Client: A glutamine on one helix of my target, an ABM domain-containing protein, meets both a helix and a loop of my minibinder.

Target: MFGLFVRFTCKDDAAAAAFDDLVARTGELIRANEPGTVVYAVHRVDGRPLERVFYELYRDKEAFEEHESKAYVRAFLSQRDQYLSAVEVDRLDFVSGKGVDVEH

Starting binder: HLSPAERANLELVEKMFLGLIRKLLEPIRAFKSGKLTAAELLGIFEDAVKEIAPITTKQQQAQLVAAMKSTLESGKLDEYVREGIELDRKRPPH

The predicted pose of the binder on its target:
């Protein structure tokens, strides 16, 4: 499995609210169209009201490439920058876990 | 004579347009080799615009389609493919 850890910093409270709305609508499309996206989890960060942490887990690199190929993912990437002051990304190699379906 | 909001919208549409062009490299190659007509390529682009409809406005969707029509009429596909690749290179993966 292939993972991403992404930290977004929003510009202000209004931008954070707009970002959350965009993320929620994009998340519905991911849920409907991406069986290879095992986890796509969005988090607020305690004590950091403008930060959002995404944990993303893909079945393999092909599933990640399929996710990146979606028109709505590219549109999300084009729209998000207006709300953000920073983006930080770590690429993760899965080692072990609980609650993750790795069957097959 | 554009308001700040109108300029911001056009910048978003341009970025989304380049992102959709970047996604359509295979159909664009088929069009350039004569395997697809301009009308067929436009149809594929319109399908891609439909896929992003839940996170865009109707005005943005119309602007994207109009930009593709203008691009096919002007012969600027190669230029926008290069711009889409450059834009993609500046973004972290997601």
């Amino acid at each position: 499995m292939f993972g991403l850890f992404v930290r977004f910093t929003c510009k202000d409270d209004a931008a954070a609210a707009a970002f959350d709305d965009l993320v929620a609508r994009t998340g519905e499309l991911i849920r409907a169209n991406e069986p290879g996206t095992v986890v796509y989890a969005v988090h607020r960060v305690d004590g950091r009201p403008l930060e959002r942490v995404f944990y993303e887990l893909y079945r393999d690199k092909e599933a990640f490439e399929e996710h990146e190929s979606k028109a709505y993912v590219r549109a999300f990437l084009s729209q998000r920058d207006q709300y953000l002051s920073a983006v930080e990304v770590d690429r993760l190699d899965f080692v072990s876990g609980k609650g993750v379906d790795v069957e097959h | 004579h554009l308001s700040p909001a109108e300029r911001a919208n056009l910048e978003l549409v341009e970025k989304m347009f380049l992102g959709l062009i970047r996604k359509l490299l295979e159909p664009i190659r088929a069009f350039k080799s004569g395997k697809l007509t301009a009308a067929e390529l436009l149809g594929i682009f319109e399908d891609a615009v439909k896929e992003i409809a839940p996170i865009t406005t109707k005005q943005q969707q119309a602007q994207l389609v109009a930009a593709m029509k203008s691009t096919l009429e002007s012969g600027k596909l190669d230029e926008y493919v290069r711009e889409g690749i450059e834009l993609d290179r500046k973004r972290p993966p997601h």

Consultant: That is target Gln79. All structures and binding changes here come from computer prediction, not laboratory measurement. Each binder mutant is compared with the parent sequence, the best design so far.

Client: What does Arg22→Ala do? This first-helix arginine sits near target Arg74, another positive charge.

Consultant: It is predicted to be harmless, and the parent sequence stays. Ala22 makes no lasting target contact, so the repulsion probably costs little.

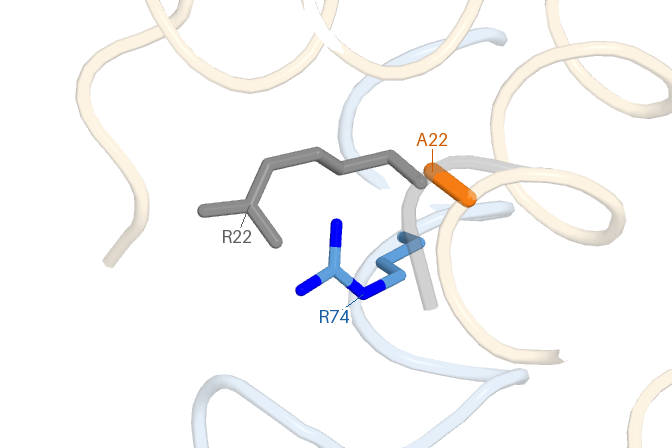
Arg22→Ala near target Arg74, with the old side chain gray, the new one orange and target residues blue. Dashes in these pictures mark polar contacts in a single prediction; the description keeps to bonds found in a majority of the models.

Client: And Lys23→Gly? The lysine rests against target Ala71 and hydrogen-bonds to the backbone of Ser69.

Consultant: Predicted affinity increases greatly, and this becomes the parent sequence. Gly23 only grazes target Arg74. A long side chain here may obstruct the helix's approach.

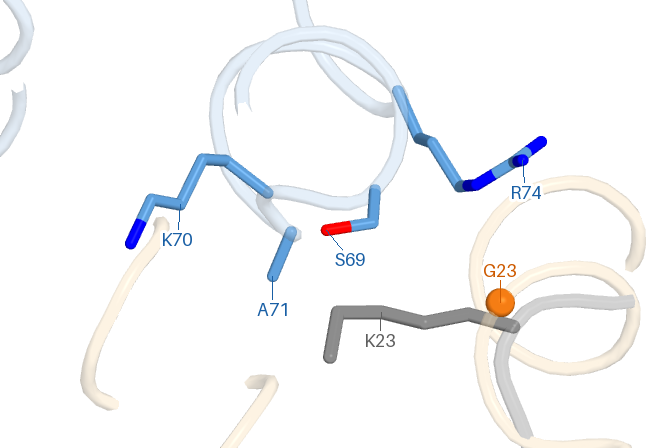
Lys23→Gly with target Ser69, Lys70, Ala71 and Arg74.

Client: One turn back, Gly19 brushes target Arg74. What about Gly19→Trp?

Consultant: Predicted affinity decreases sharply. The ring lies against target Arg74 and Ser78, while binder Asp88 loses its salt bridge to Arg74. The bulk probably disrupts that pairing.

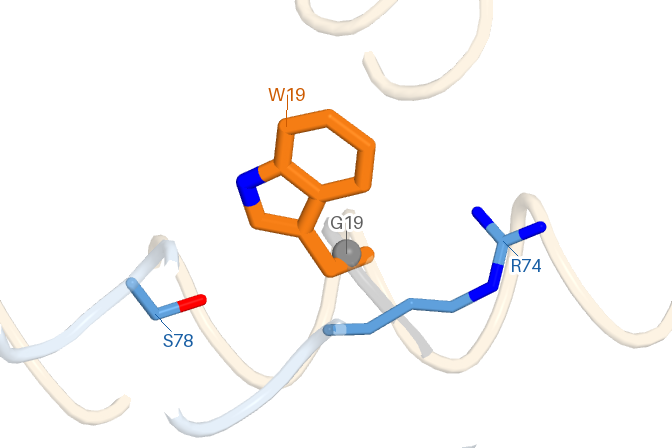
Gly19→Trp with target Arg74 and Ser78.

Client: Ile55→Tyr? This loop isoleucine nestles against target Leu22, Arg25, Tyr72 and Ala75, its backbone hydrogen-bonded to Gln79.

Consultant: The change is predicted to be harmful. Tyrosine reaches target Leu29 and hydrogen-bonds to Thr26, but binder Met16, Ile52 and Pro54 lose contacts. The ring may be too large to fit without displacing them.

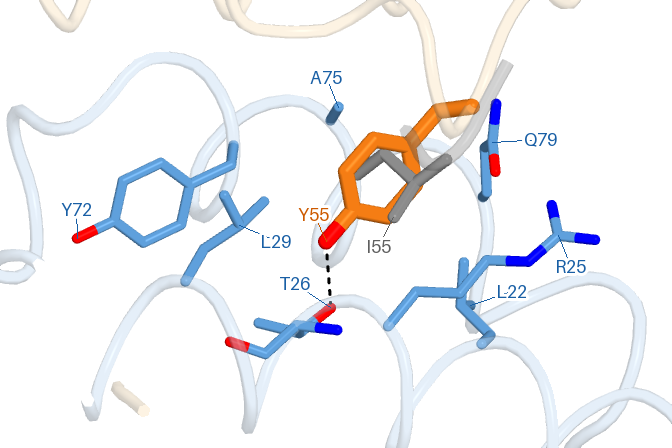
Ile55→Tyr with target Leu22, Arg25, Thr26, Leu29 and Tyr72.

Client: How about Ile55→Glu, in that same largely nonpolar pocket?

Consultant: Predicted affinity decreases. Glutamate forms a salt bridge with target Arg25 but gives up isoleucine's packing, apparently a poor trade.

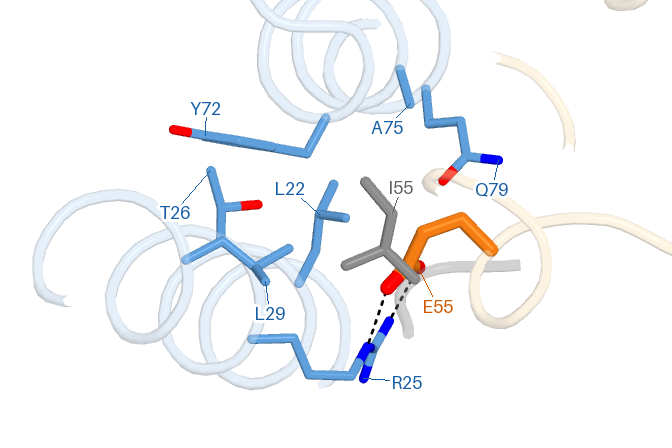
Ile55→Glu with target Leu22, Arg25, Tyr72 and Gln79.

Client: In the binder's tail, Pro93 touches target Val89. What of Pro93→Ile?

Consultant: Predicted affinity is about the same, so proline stays. Isoleucine only skims target Val89, suggesting that the proline ring is not essential.

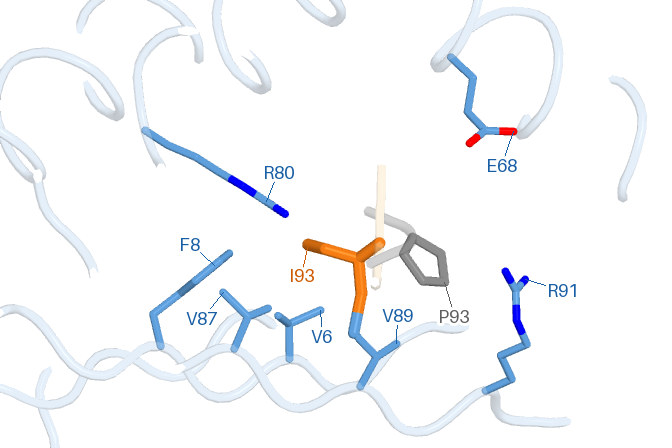
Pro93→Ile with target Val87, Val89 and Arg91.

Client: Gly23→Glu, where the glycine lightly touches target Arg74?

Consultant: This is predicted to be very harmful. Glutamate scarcely reaches target Ser69 and Arg74, and binder Leu12 and Met16 lose contacts. Both lysine and glutamate trail glycine, which points to size more than charge.

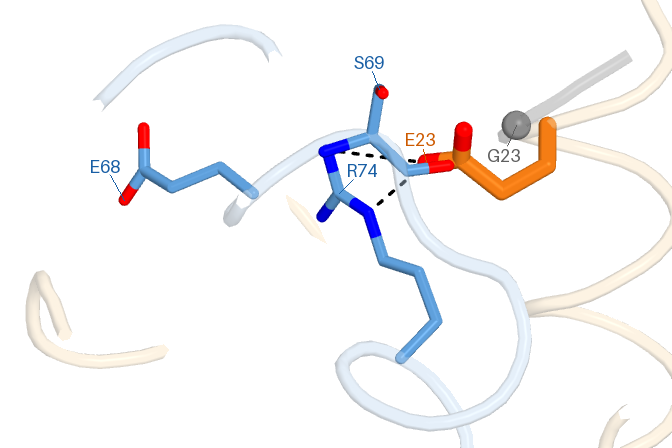
Gly23→Glu with target Glu68, Ser69 and Arg74.

Client: Ile52, on the binder's second helix, sits against target Ala71, Tyr72 and Ala75. What does Ile52→Leu do?

Consultant: It decreases predicted affinity. Leucine touches the same residues, so those contacts don't explain the result. Its different branching may fit less well.

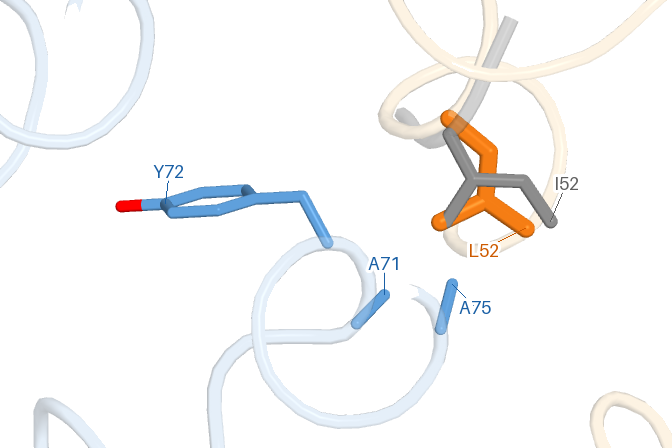
Ile52→Leu with target Ala71, Tyr72 and Ala75.

Client: And Ala48→Asp, on the same helix? The alanine just reaches target Ala71.

Consultant: That is predicted to be helpful, and Asp48 joins Gly23 in the parent sequence. Aspartate settles against target Ala71. No salt bridge appears, so closer packing may be the reason.

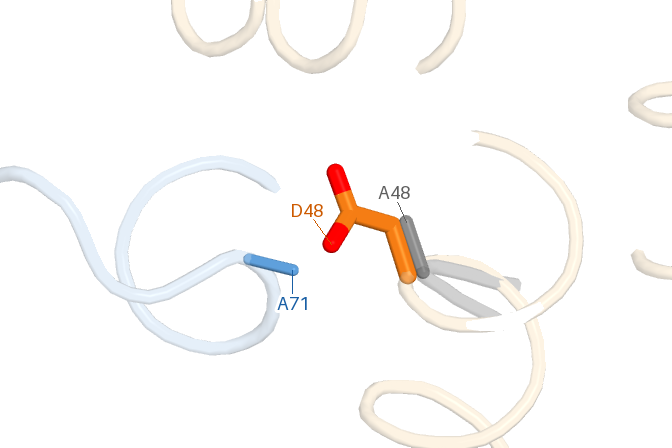
Ala48→Asp with target Ala71.

Client: The binder's terminal His94 now leans on target Leu77. What about His94→Phe?

Consultant: Predicted affinity hardly moves, and the change is not kept. Phenylalanine contacts target Tyr40, Phe54, Glu56, Phe76 and Leu77, but extra packing here seems to bring no net benefit.

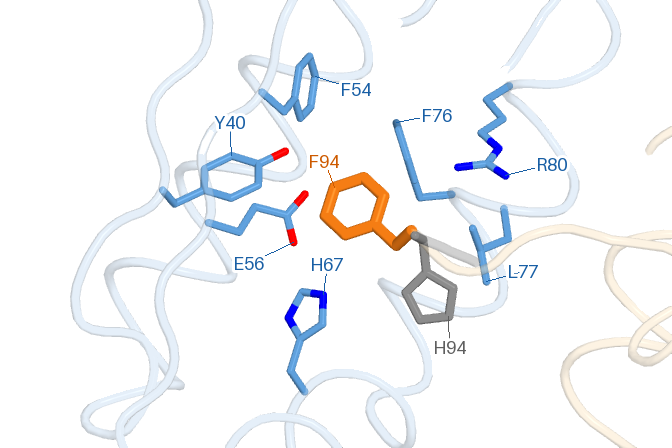
His94→Phe with target Tyr40, Phe54, Glu56, Phe76 and Leu77.

Client: Ile55→Ser, in the pocket lined by target Leu22, Arg25, Tyr72 and Ala75?

Consultant: A large decrease in predicted affinity follows. Serine hydrogen-bonds to target Gln79, but is probably too small and polar to replace isoleucine's buried surface.

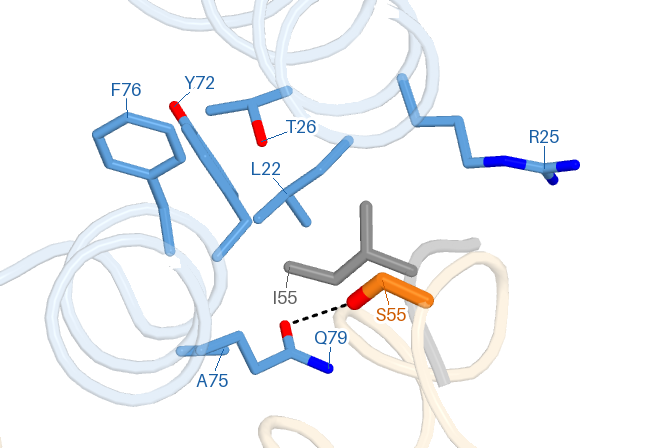
Ile55→Ser with target Leu22, Arg25, Tyr72, Ala75 and Gln79.

Client: What about Leu20→Val? This first-helix leucine meets target Ala71.

Consultant: It is predicted to be harmful. Valine keeps no stable target contact. It is probably too short, and its branching near the backbone also suits helices less well.

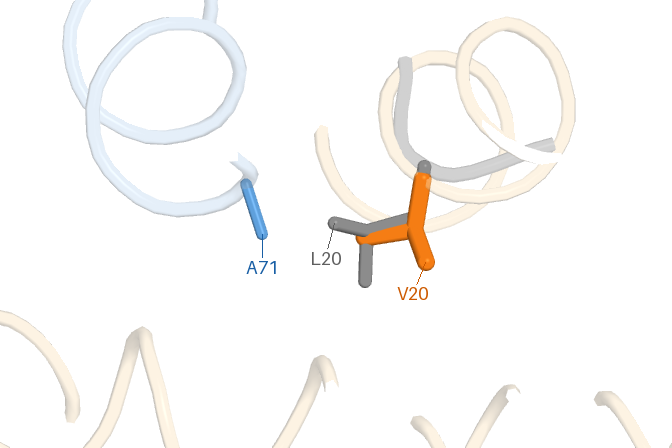
Leu20→Val with target Ala71.

Client: And His94→Ser, replacing the histidine beside target Leu77?

Consultant: Predicted affinity increases, so Ser94 enters the parent sequence. It touches target Val6 and hydrogen-bonds to Arg80, while its backbone bonds to target Tyr40 and His67. A small polar residue may let the tail settle within reach of these partners, as neither ring does in this background.

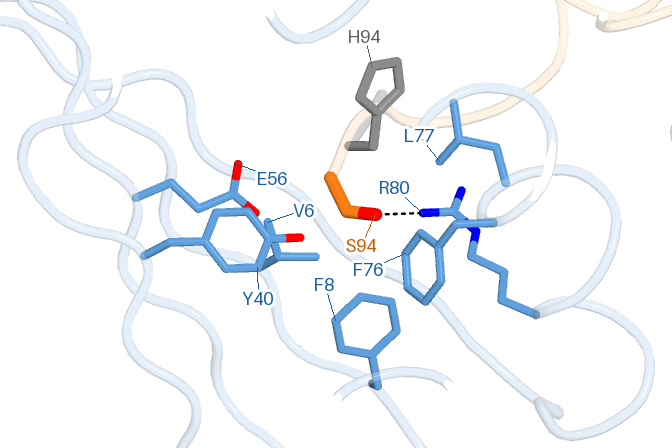
His94→Ser with target Val6, Tyr40, Leu77 and Arg80.

Client: Met16, on the binder's first helix, lies across target Ser78 and Gln79. How does Met16→Tyr fare?

Consultant: Predicted affinity decreases steeply. Tyrosine keeps those contacts, adds target Ala75 and hydrogen-bonds to Gln79, but binder Lys15 and Glu51 lose packing. A rigid ring may strain a spot that flexible methionine fits.

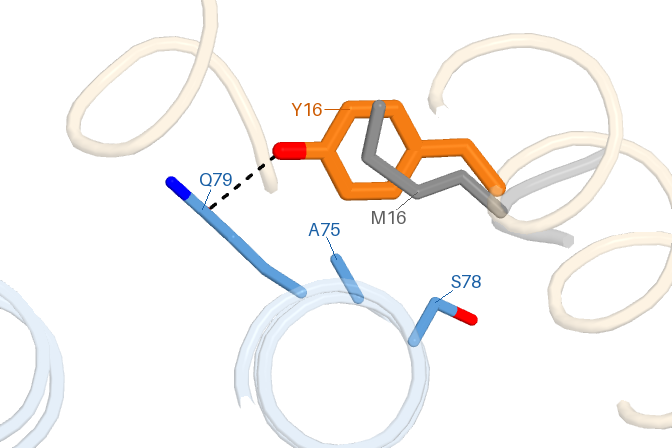
Met16→Tyr with target Ala75, Ser78 and Gln79.

Client: Leu12→Ala, a turn earlier? The leucine also presses against target Gln79.

Consultant: This mutant shows decreased predicted affinity. Alanine merely brushes target Ser78, Gln79 and Gln82, so leucine's reach probably matters.

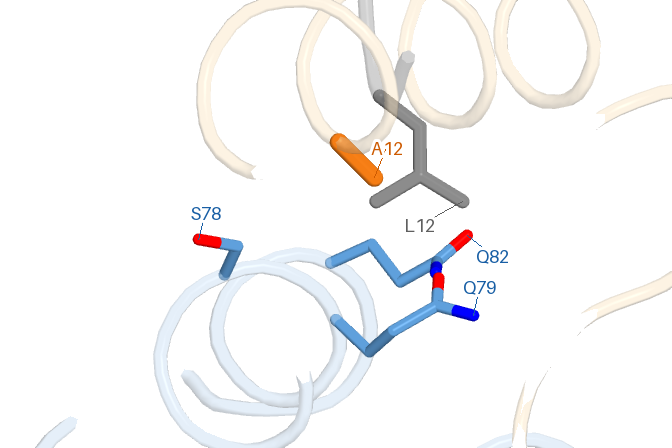
Leu12→Ala with target Ser78, Gln79 and Gln82.

Client: What does Ile55→Glu do with binder Asp48 and Ser94 present? Isoleucine still contacts target Leu22, Arg25, Tyr72 and Ala75.

Consultant: Here it is predicted to be very harmful. Glutamate touches target Leu22 and forms a salt bridge with Arg25, but loses Tyr72 and Ala75. Again, a charge pair seems unable to replace the hydrophobic fit.

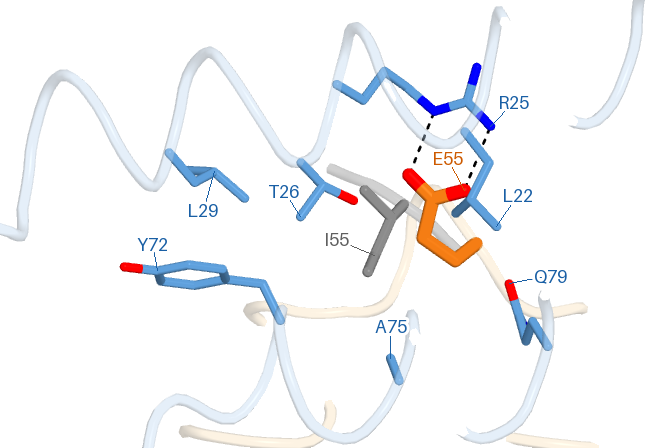
Ile55→Glu with target Leu22, Arg25, Tyr72 and Ala75.

Client: And Lys15→Leu? This first-helix lysine rests on target Ser78 and shares a backbone hydrogen bond with it.

Consultant: Predicted affinity is essentially unchanged, and lysine stays. Leucine loses the packing but keeps the backbone bond, suggesting that the side chain matters little.

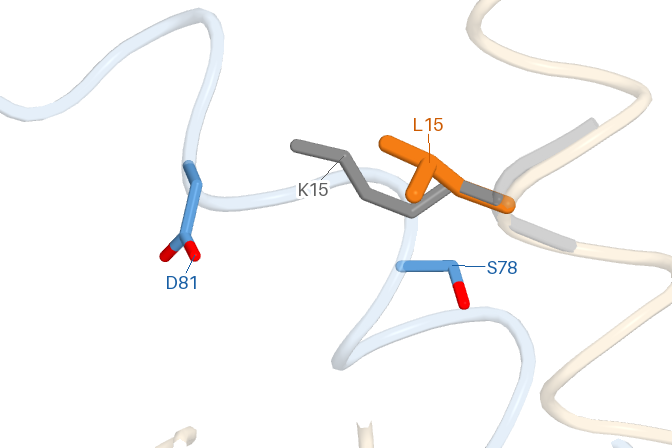
Lys15→Leu with target Ser78 and Asp81.

Client: Which design comes out best?

Consultant: The one carrying Lys23→Gly + Ala48→Asp + His94→Ser. Its predicted affinity is far above that of the starting binder, and its interface is modelled with confidence.

Final binder: HLSPAERANLELVEKMFLGLIRGLLEPIRAFKSGKLTAAELLGIFEDDVKEIAPITTKQQQAQLVAAMKSTLESGKLDEYVREGIELDRKRPPS

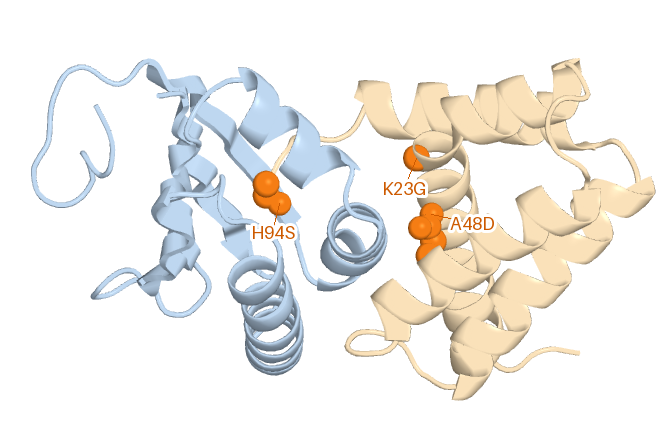
The final complex, with the target pale blue, the binder pale orange and side chains that differ from the start as orange spheres.

Client: So what does this target want from a binder?

Consultant: The predictions favor well-fitted nonpolar side chains along the target's helical face from Ala71 to Gln79. On the binder, that means isoleucine at 55 and 52, leucine at 12 and 20, and methionine at 16. They also favor glycine at 19 and 23 beside target Arg74, aspartate at 48 against target Ala71, and a small polar serine at 94, hydrogen-bonded to target Arg80. Binder positions 15, 22 and 93 tolerate the changes tried.

They disfavor bulky rings at binder positions 16, 19 and 55, long charged side chains at 23, polar replacements at 55, leucine at 52, and shorter side chains at 12 and 20. An added hydrogen bond or salt bridge is not expected to help when it costs the surrounding packing.